Minibinder mutations at the surface of a Flavobacterium endo-arabinase

Target, endo-arabinase from Flavobacterium: MKLKLVLYLIPSLILLSCNSKTDDAQAIKSLLEKESSSWRLGDSKTHAACWHIQPYSKILISTVDGKTLDIPAENIIKPIANSSGGTSINTNYKMSIHDDNAWVSHDEVSIAKDGKKTFSHEIRLLEKINGDWKLVGQSIHAYK

Starting binder: DDDIDEVFDELFDIIEELIEEFPNNPEAQNFLYFLLYQLAMFVIEGGSEDDSKKFIKYIIKELEKFMKKFGQ

The two are predicted to dock like this:
């Protein structure tokens, strides 16, 4: 096989690899938006489908008033008892995506129906399972 | 009015104490951790004052059910 043919193949492989990472970042953002919106709408099936609970899954929650909670992860896929009906805005996304694993940090502003705002710093842990990104862990840190 | 946040803190304390009082009862644990999660997420998302009062009544009724079923 001639050297010129090999040289044409290398650039194509590089371009394919770069595009894969861009698609994953957008898919992860879409998953996180769907998970947040389905919770607020009381859509229990959609919310649970955003998660894939693993033996190592971890849910940590820190409230503004100093409670630190270690929640058994299976609770996150249980039916929603009371929907808030509000909205959220996520900002300051930072992602580390490697093969089928990702962790994401972002900020969130939650806006209640009466306009009251609450704030959190969030870390989200994700895995790609059968071609779909799923949440496997979360740490939420509320602040004033 | 400003007492709503104090009630949430008291409910957290009550639920966490009950979890420690029933360490070897899986059904009691499942009931209490469900309430703890729902309470934590409601507080994180922030509800209106009216929705918060309704939610507090919900949690209290669920704790009454818990005590009727598991309390001795």
């Amino acid at each position: 096989m001639k050297l010129k043919l090999v040289l044409y193949l290398i650039p194509s492989l590089i371009l394919l690899s770069c595009n894969s990472k861009t698609d994953d970042a957008q898919a992860i953002k879409s998953l996180l938006e769907k998970e947040s919106s389905s919770w607020r709408l009381g859509d229990s099936k959609t919310h649970a489908a955003c998660w894939h609970i693993q033996p190592y899954s971890k849910i940590l929650i820190s409230t503004v008033d100093g409670k630190t909670l270690d929640i058994p992860a299976e609770n996150i896929i249980k039916p929603i008892a009371n929907s808030s009906g509000g909205t959220s805005i996520n900002t300051n996304y930072k992602m580390s995506i490697h093969d089928d694993n990702a962790w994401v940090s972002h900020d969130e502003v939650s806006i209640a129906k009466d306009g009251k705002k609450t704030f959190s710093h969030e870390i989200r842990l994700l895995e790609k399972i059968n071609g779909d990104w799923k949440l496997v862990g979360q740490s939420i840190h509320a602040y004033k | 009015d400003d007492d709503i946040d104090e009630v949430f803190d008291e409910l957290f304390d009550i639920i966490e104490e009950l979890i420690e009082e029933f360490p070897n009862n899986p059904e009691a644990q499942n009931f209490l951790y469900f309430l703890l999660y729902q309470l934590a997420m409601f507080v994180i998302e922030g509800g209106s004052e009216d929705d918060s009062k309704k939610f507090i009544k919900y949690i209290i009724k669920e704790l009454e059910k818990f005590m009727k079923k598991f309390g001795q």

All structures and binding outcomes here are computed predictions, with no laboratory measurements behind them.

1. The first variant put asparagine in place of Ser48, a binder loop residue that rested against the target's Asp114. It ranked far worse than the starting design, which remained the current lead. The binder could no longer be placed reliably on the target, so there were no new contacts to explain why a modest polar substitution cost so much.

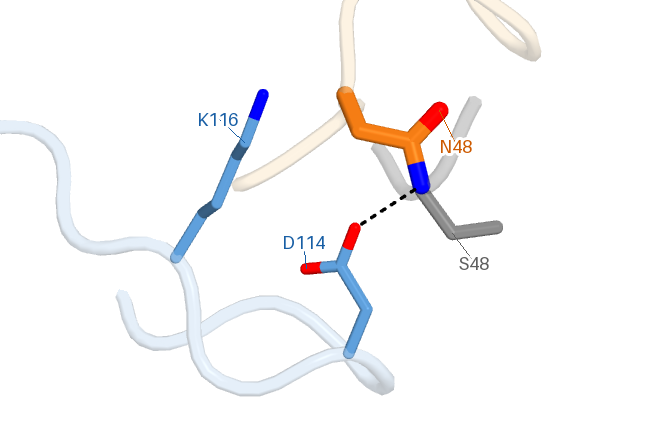
Asparagine (new side chain, orange) in place of Ser48 (old side chain, gray), with target Asp114 and Lys116 in blue. Throughout, dashed lines are the polar contacts of just the one model drawn; the description keeps to bonds found in a majority of the models.

2. Threonine was tried in place of Glu45 on the binder's second helix. The glutamate had lain against target Trp39 and Arg40, hydrogen-bonded to Trp39 and Ser84, and made a backbone hydrogen bond with Thr118. Predicted affinity was higher, and this variant became the current lead. Thr45 kept the packing and the bond to Ser84. A compact, neutral side chain may suit this spot because it can still hydrogen-bond while costing less to strip of water than a carboxylate.

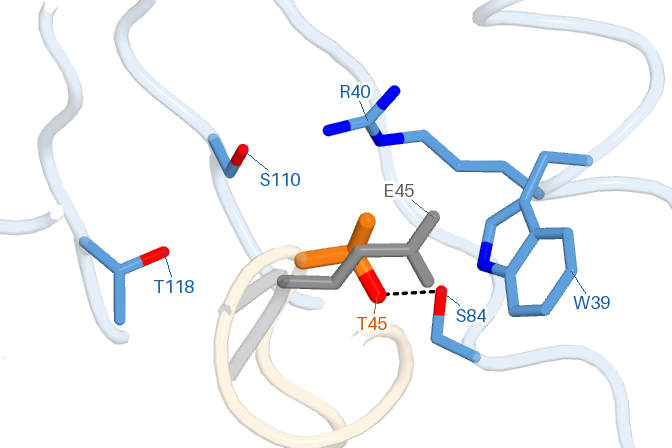
Threonine in place of Glu45, with target Trp39, Arg40, Ser84, Ser110 and Thr118.

3. On the binder's first helix, isoleucine went in place of Asp13, which formed a salt bridge with target Lys67. The ranking hardly moved, and the mutation was not kept. Ile13 found no lasting partner. The bridge was probably dispensable, perhaps because the binder's Glu16 could pair with the same lysine.

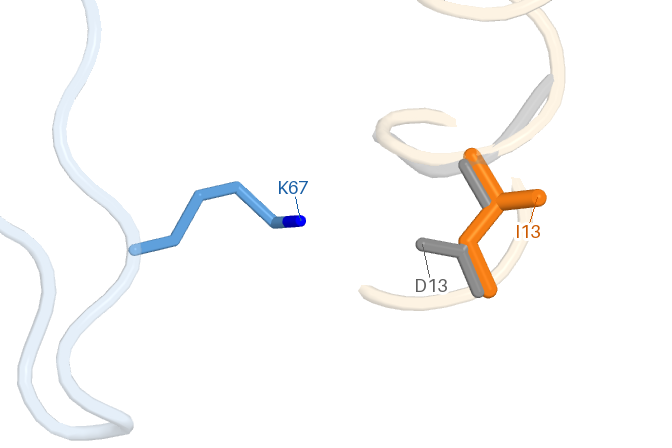
Isoleucine in place of Asp13, with target Lys67.

4. This variant had histidine in place of Asn30, a second-helix residue that only grazed target Asn75 and Lys78. The modelled interaction got much weaker, and the current lead stood. The binder shifted on the target, and His30 made no consistent contact. The bulkier ring may have fitted poorly in the original arrangement, although the asparagine's faint contacts do not explain so large a loss.

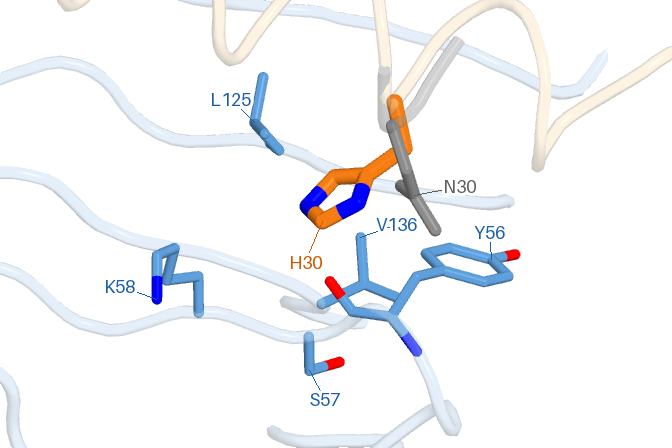
Histidine in place of Asn30, with the earlier binder overlaid on the variant's pose and target Tyr56, Ser57, Lys58, Leu125 and Val136 drawn.

5. Methionine was put in place of Phe34, whose ring reached from the second helix to target Lys78. The mutation was predicted to weaken binding and was dropped. Met34 still touched the lysine, but the binder's Gln38, a turn further along, lost its packing and hydrogen bond with target Ala81. A rigid ring may seat this stretch of helix better than a flexible chain does.

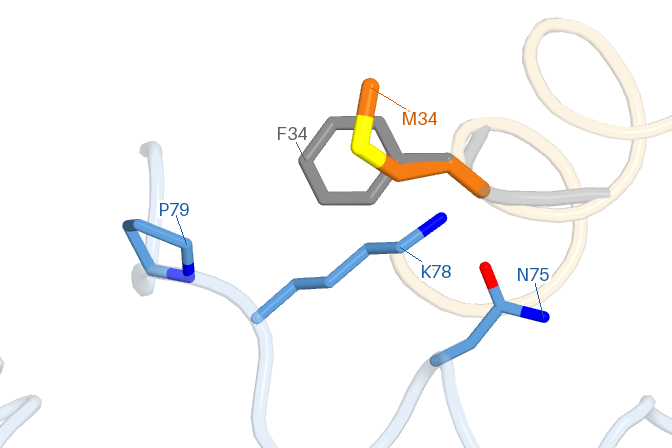
Methionine in place of Phe34, with target Asn75, Lys78 and Pro79.

6. Two first-helix mutations came together: tyrosine in place of Asp9 and leucine in place of Phe12. The aspartate had sat near the like-charged target Asp65, while the phenylalanine had covered target Thr63, Lys67 and Leu69. The variant ranked better and became the current lead, carrying Thr45 with it. Tyr9 now lay against Asp65, and Leu12 touched only Lys67. Elsewhere, binder Glu16 reached target Leu69, and Thr45 exchanged its bond to target Ser84 for backbone hydrogen bonds with Ser110 and Thr118. Relief of charge repulsion is a plausible reason for the gain, but neither mutation was tested alone.

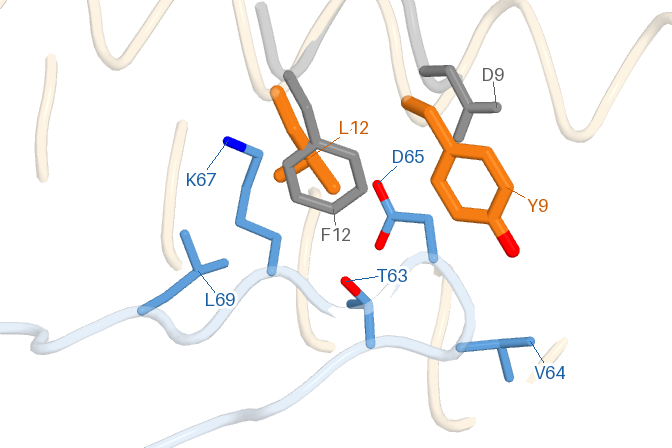
Tyrosine in place of Asp9 and leucine in place of Phe12, with target Thr63, Val64, Asp65, Lys67 and Leu69.

7. Glycine in place of Ala40 was combined with aspartate in place of Ser48. The second-helix alanine had touched target Ile61, and the loop serine target Asp114. Predicted affinity stayed about level, so neither mutation was adopted. Gly40 only brushed target Ile61 and Leu69, while Asp48 remained against Asp114. Binder Leu12 took over from Glu16 in touching Leu69, and binder Glu49 lost its backbone hydrogen bond with Asp114. The alanine's methyl group seemed inessential, at least in this pairing.

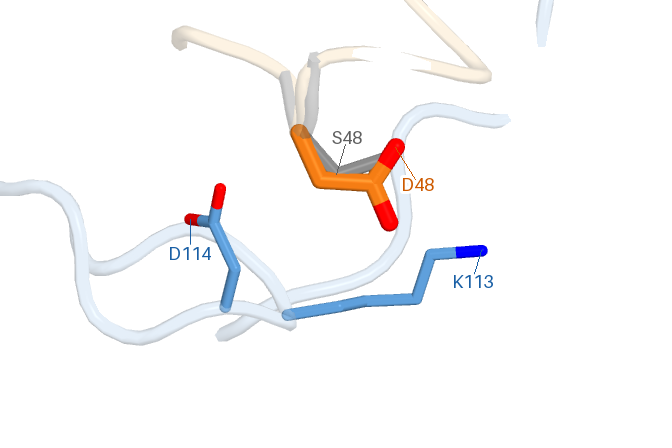
Aspartate in place of Ser48, with target Lys113 and Asp114.

8. Aspartate in place of Ser48, the neighbour of target Asp114, was then tried alone. It ranked about the same as the current lead, which was retained. Asp48 kept the packing, and the backbone bond between binder Glu49 and Asp114 again disappeared. Since aspartate is about as large as asparagine and brings a like charge next to Asp114, neither size nor simple charge matching explains why it fared so much better than asparagine had.

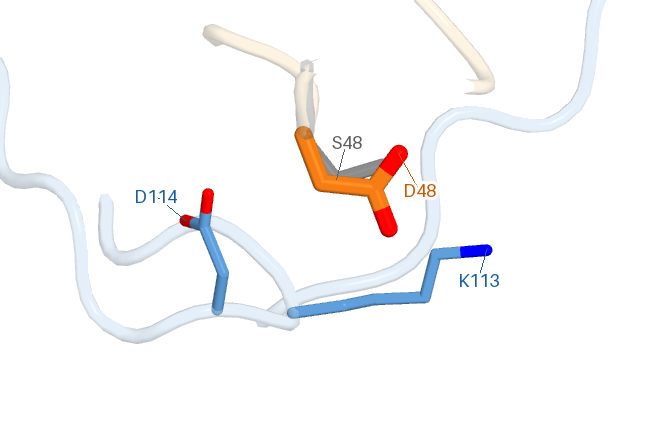
Aspartate in place of Ser48 as a single mutation, with target Lys113 and Asp114.

9. Serine went in place of Tyr9, whose ring leaned on target Asp65. The modelled interaction was essentially unchanged, and tyrosine stayed. Ser9 hydrogen-bonded to Asp65, suggesting that a small polar group could serve here as well as an aromatic ring.

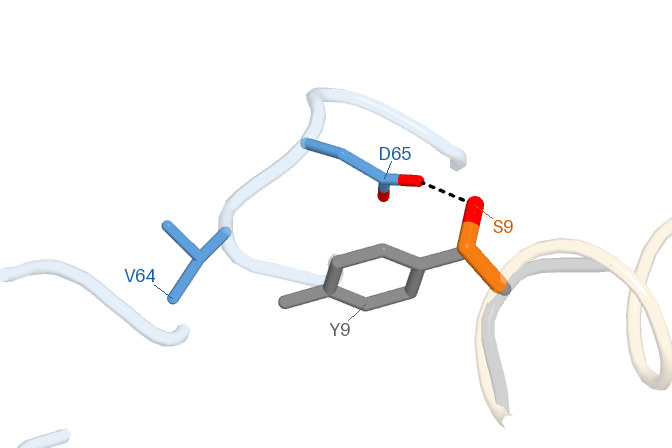
Serine in place of Tyr9, with target Val64 and Asp65.

10. Serine in place of Tyr9 returned alongside isoleucine in place of Phe55. The tyrosine had contacted target Asp65, and the phenylalanine, on the third helix, target Asn82. There was little difference in rank, and the current lead was kept. Ser9 hydrogen-bonded to target Asp65 and Lys67, while Ile55 and binder Tyr58 both met Asn82. Binder Glu16 lost its bridge to Lys67, and binder Leu36 parted from target Leu69. These gains and losses may have offset one another.

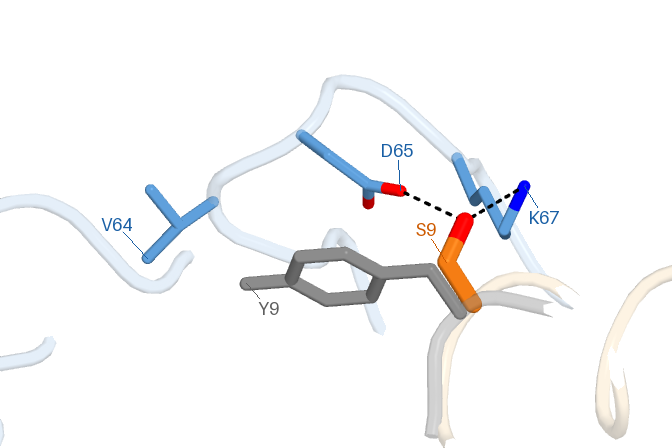
Serine in place of Tyr9, with target Val64, Asp65 and Lys67.

11. On the third helix, alanine was put in place of Asp51, the salt-bridge partner of target Lys113. Predicted affinity was lower, so the aspartate was retained. Ala51 could not form the bridge and merely skimmed target Ser84. Binder Gln38 also lost its bond to the backbone of target Pro79 and its packing against Ala81, though binder Phe34 gained contact with target Asn75. Unlike the bridge removed in variant 3, this one may have helped to position the binder.

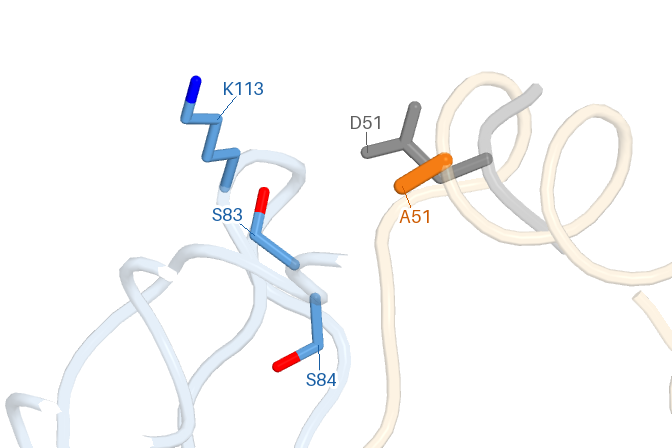
Alanine in place of Asp51, with target Ser83, Ser84 and Lys113.

12. Asparagine was tried in place of Ile4, a first-helix residue with no persistent target contact. The variant ranked level with the current lead and was set aside. Asn4 did not engage the target either, which probably explains why exchanging a hydrophobic side chain for a polar one mattered so little.

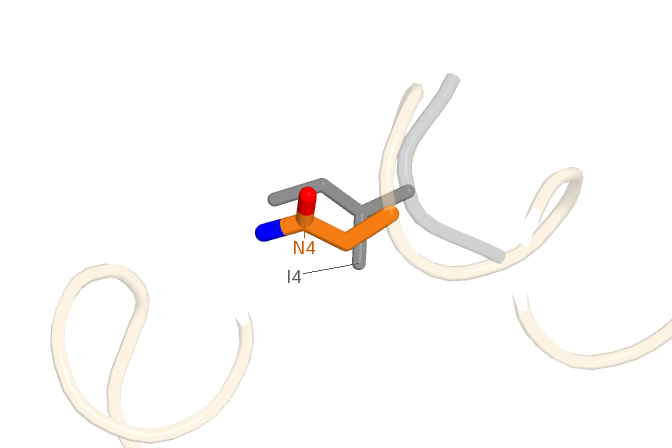
Asparagine in place of Ile4, with no target residue near enough to draw.

13. This variant carried arginine in place of Tyr9, which lay against target Asp65. Binding was predicted to be about as strong as before, and the current lead did not change. Arg9 both touched Asp65 and formed a salt bridge with it. The cost of desolvating and ordering a long charged side chain may have cancelled the attraction. What tyrosine, serine and arginine shared was the absence of a negative charge.

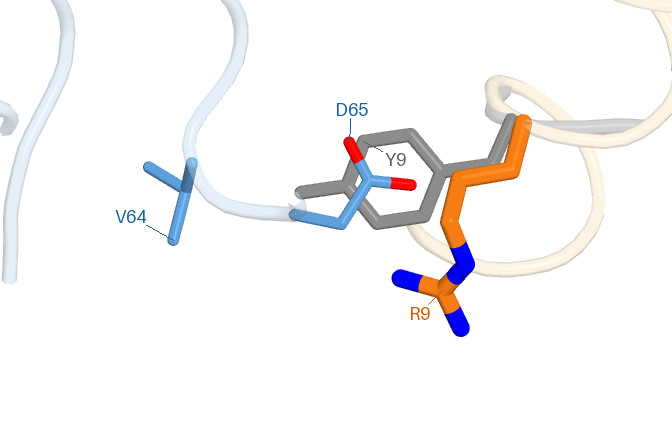
Arginine in place of Tyr9, with target Val64 and Asp65.

14. Aspartate went in place of Asn30, which lay just within reach of target Asn75 and Lys78. The ranking held steady, and the mutation was not carried forward. Asp30 made the same glancing contacts, with no salt bridge to the lysine. Set beside the histidine result, this suggests that size or shape mattered more here than an added negative charge.

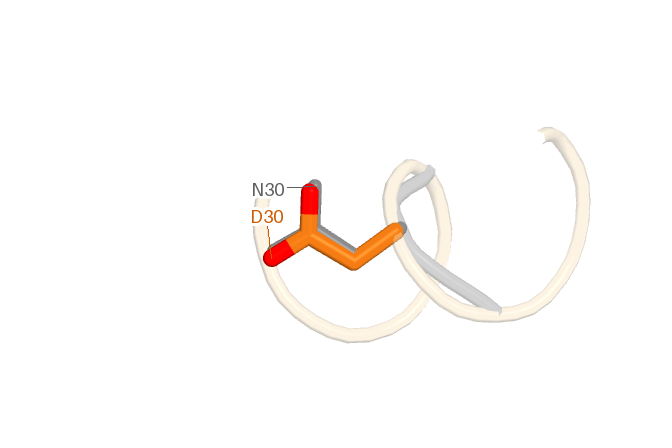
Aspartate in place of Asn30, with no target residue close enough to be shown.

15. Glutamate in place of Gln38 was paired with aspartate in place of Ser48. The second-helix glutamine had hydrogen-bonded to the backbone of target Pro79 and Ala81 and rested on Ala81, while the serine touched target Asp114. The modelled interaction got weaker, and the pair was discarded. Glu38 scarcely reached Ala81, whereas Asp48 stayed against Asp114. Binder Thr45 lost its packing on target Trp39 and its backbone bond with Thr118, and binder Glu49 lost its bond with Asp114. New contacts from binder Phe34 and Tyr58 to target Asn75 and Asn82 did not compensate. Because Asp48 alone had been neutral, Glu38 was the likelier cause: an amide can donate hydrogen bonds to backbone carbonyls, and a carboxylate cannot.

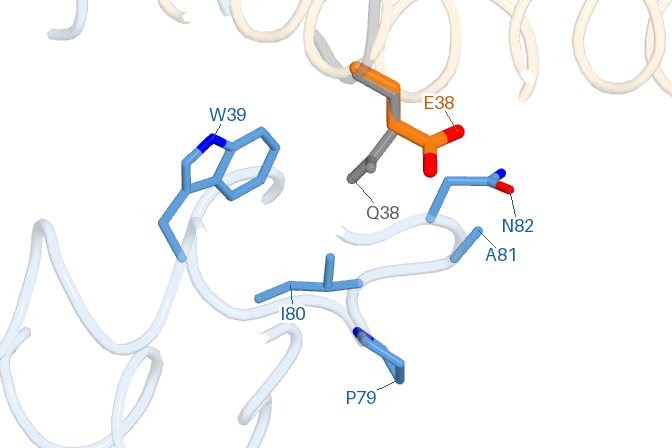
Glutamate in place of Gln38, with target Trp39, Pro79, Ile80, Ala81 and Asn82.

16. Proline in place of Leu12 came with valine in place of Ser48. The old residues had touched target Lys67 and Asp114, respectively. The variant ranked far worse, leaving the current lead as it was. Pro12 still met Lys67, but Val48 made only marginal contact with target Asp114 and Lys116. Binder Asp5, Tyr9 and Phe34 lost their respective links to target Lys116, Asp65 and Asn75, while binder Tyr37 gained contact with target Ile61. Proline may have distorted the first helix, and branched valine may have strained the loop, but their effects could not be separated.

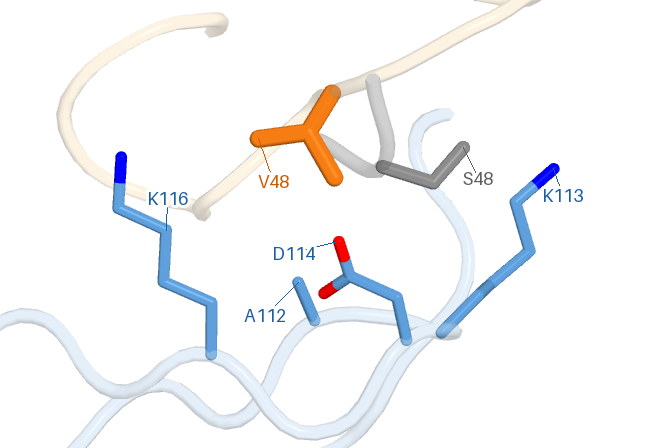
Valine in place of Ser48, with target Ala112, Lys113, Asp114 and Lys116.

17. At the binder's amino terminus, glutamine was put in place of Asp1, which lightly brushed target Lys116. Predicted affinity was much the same, and the mutation was not kept. Gln1 lay more fully against the lysine, but a contact from a presumably mobile chain end may be worth little.

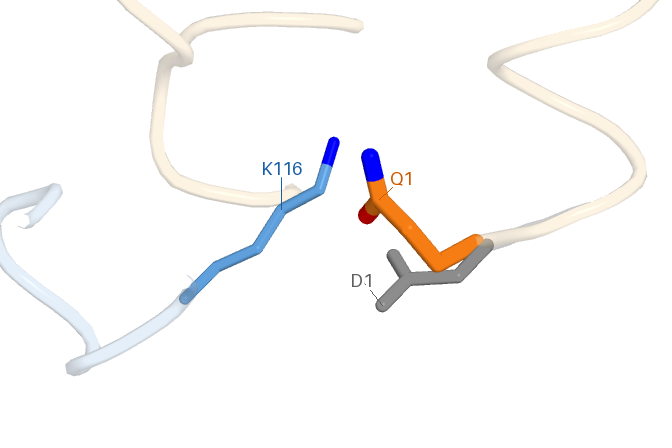
Glutamine in place of Asp1, with target Lys116.

18. Glutamate was tried in place of Asp5, a first-helix residue salt-bridged to target Lys116. The variant ranked alongside the current lead without displacing it. The longer Glu5 gave up that bridge and only grazed target Lys144, so the original ion pair probably contributed little.

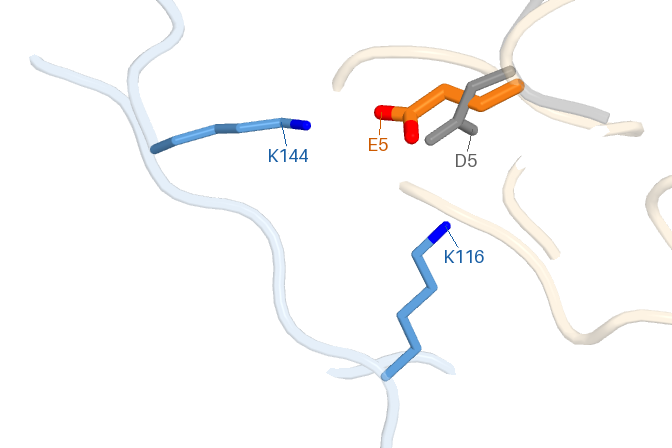
Glutamate in place of Asp5, with target Lys116 and Lys144.

19. Arginine in place of Ser48 was combined with phenylalanine in place of Asp51. The serine had sat against target Asp114, and the aspartate had paired with target Lys113. Together the mutations were predicted to weaken binding greatly, and neither was kept. No dependable model of the complex emerged. Losing Asp51 had already proved costly, and bulky side chains may have crowded this region, but the loss could not be assigned to either mutation.

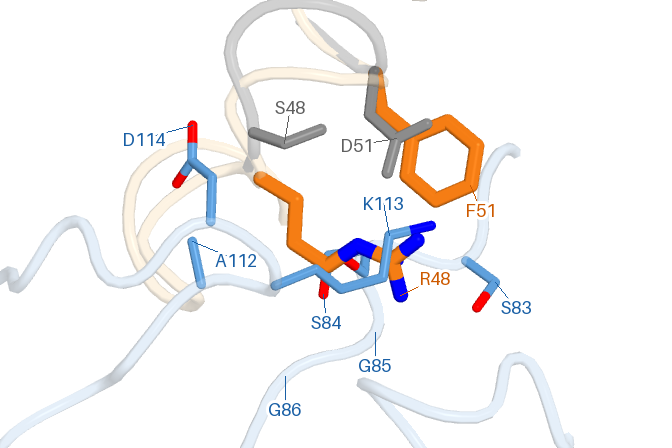
Arginine in place of Ser48 and phenylalanine in place of Asp51, overlaid on the earlier design's pose, with target Ser83, Ser84, Gly85, Gly86, Ala112, Lys113 and Asp114.

The best design overall was variant 6, with tyrosine in place of Asp9, leucine in place of Phe12 and threonine in place of Glu45. It ranked far better than the starting design, and its interface was predicted with confidence.

Final binder: DDDIDEVFYELLDIIEELIEEFPNNPEAQNFLYFLLYQLAMFVITGGSEDDSKKFIKYIIKELEKFMKKFGQ

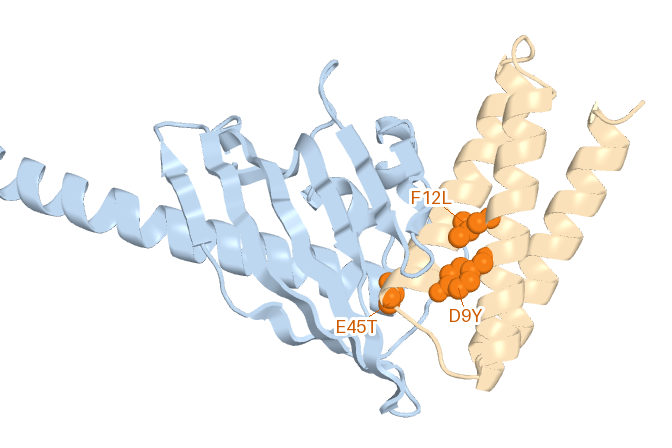
The whole final complex, with the target in pale blue, the binder in pale orange and the side chains that differ from the start as orange spheres.

Against this target, the predictions favored a second helix that laid hydrophobic side chains across target Trp39, Ile61, Leu69, Ile71, Ile76 and Ile140. Binder Leu36, Tyr37, Met41 and Ile44 did this work, although they were never mutated, so their importance is inferred from contacts alone. On the same helix, the predictions preferred phenylalanine to methionine at 34 against target Lys78, a hydrogen-bond-donating glutamine at 38 facing the backbone of target Pro79 and Ala81, and a compact threonine at 45 beside target Trp39 and Arg40.

Around that helix, they favored aspartate at binder position 51 to pair with target Lys113. Leucine at 12 together with a non-acidic residue at 9 suited the patch around target Asp65 and Lys67, with tyrosine, serine and arginine serving about equally at 9. Individual salt bridges from the first helix appeared to matter little.

The predictions argued against histidine at binder position 30, asparagine at 48, removal of the acid at 51 and, most likely, glutamate at 38. Asparagine or aspartate was acceptable at 30, as was serine or aspartate at 48. Proline at 12, valine or arginine at 48 and phenylalanine at 51 appeared only in pairs that ranked far worse, so each warrants caution even though none was tested alone.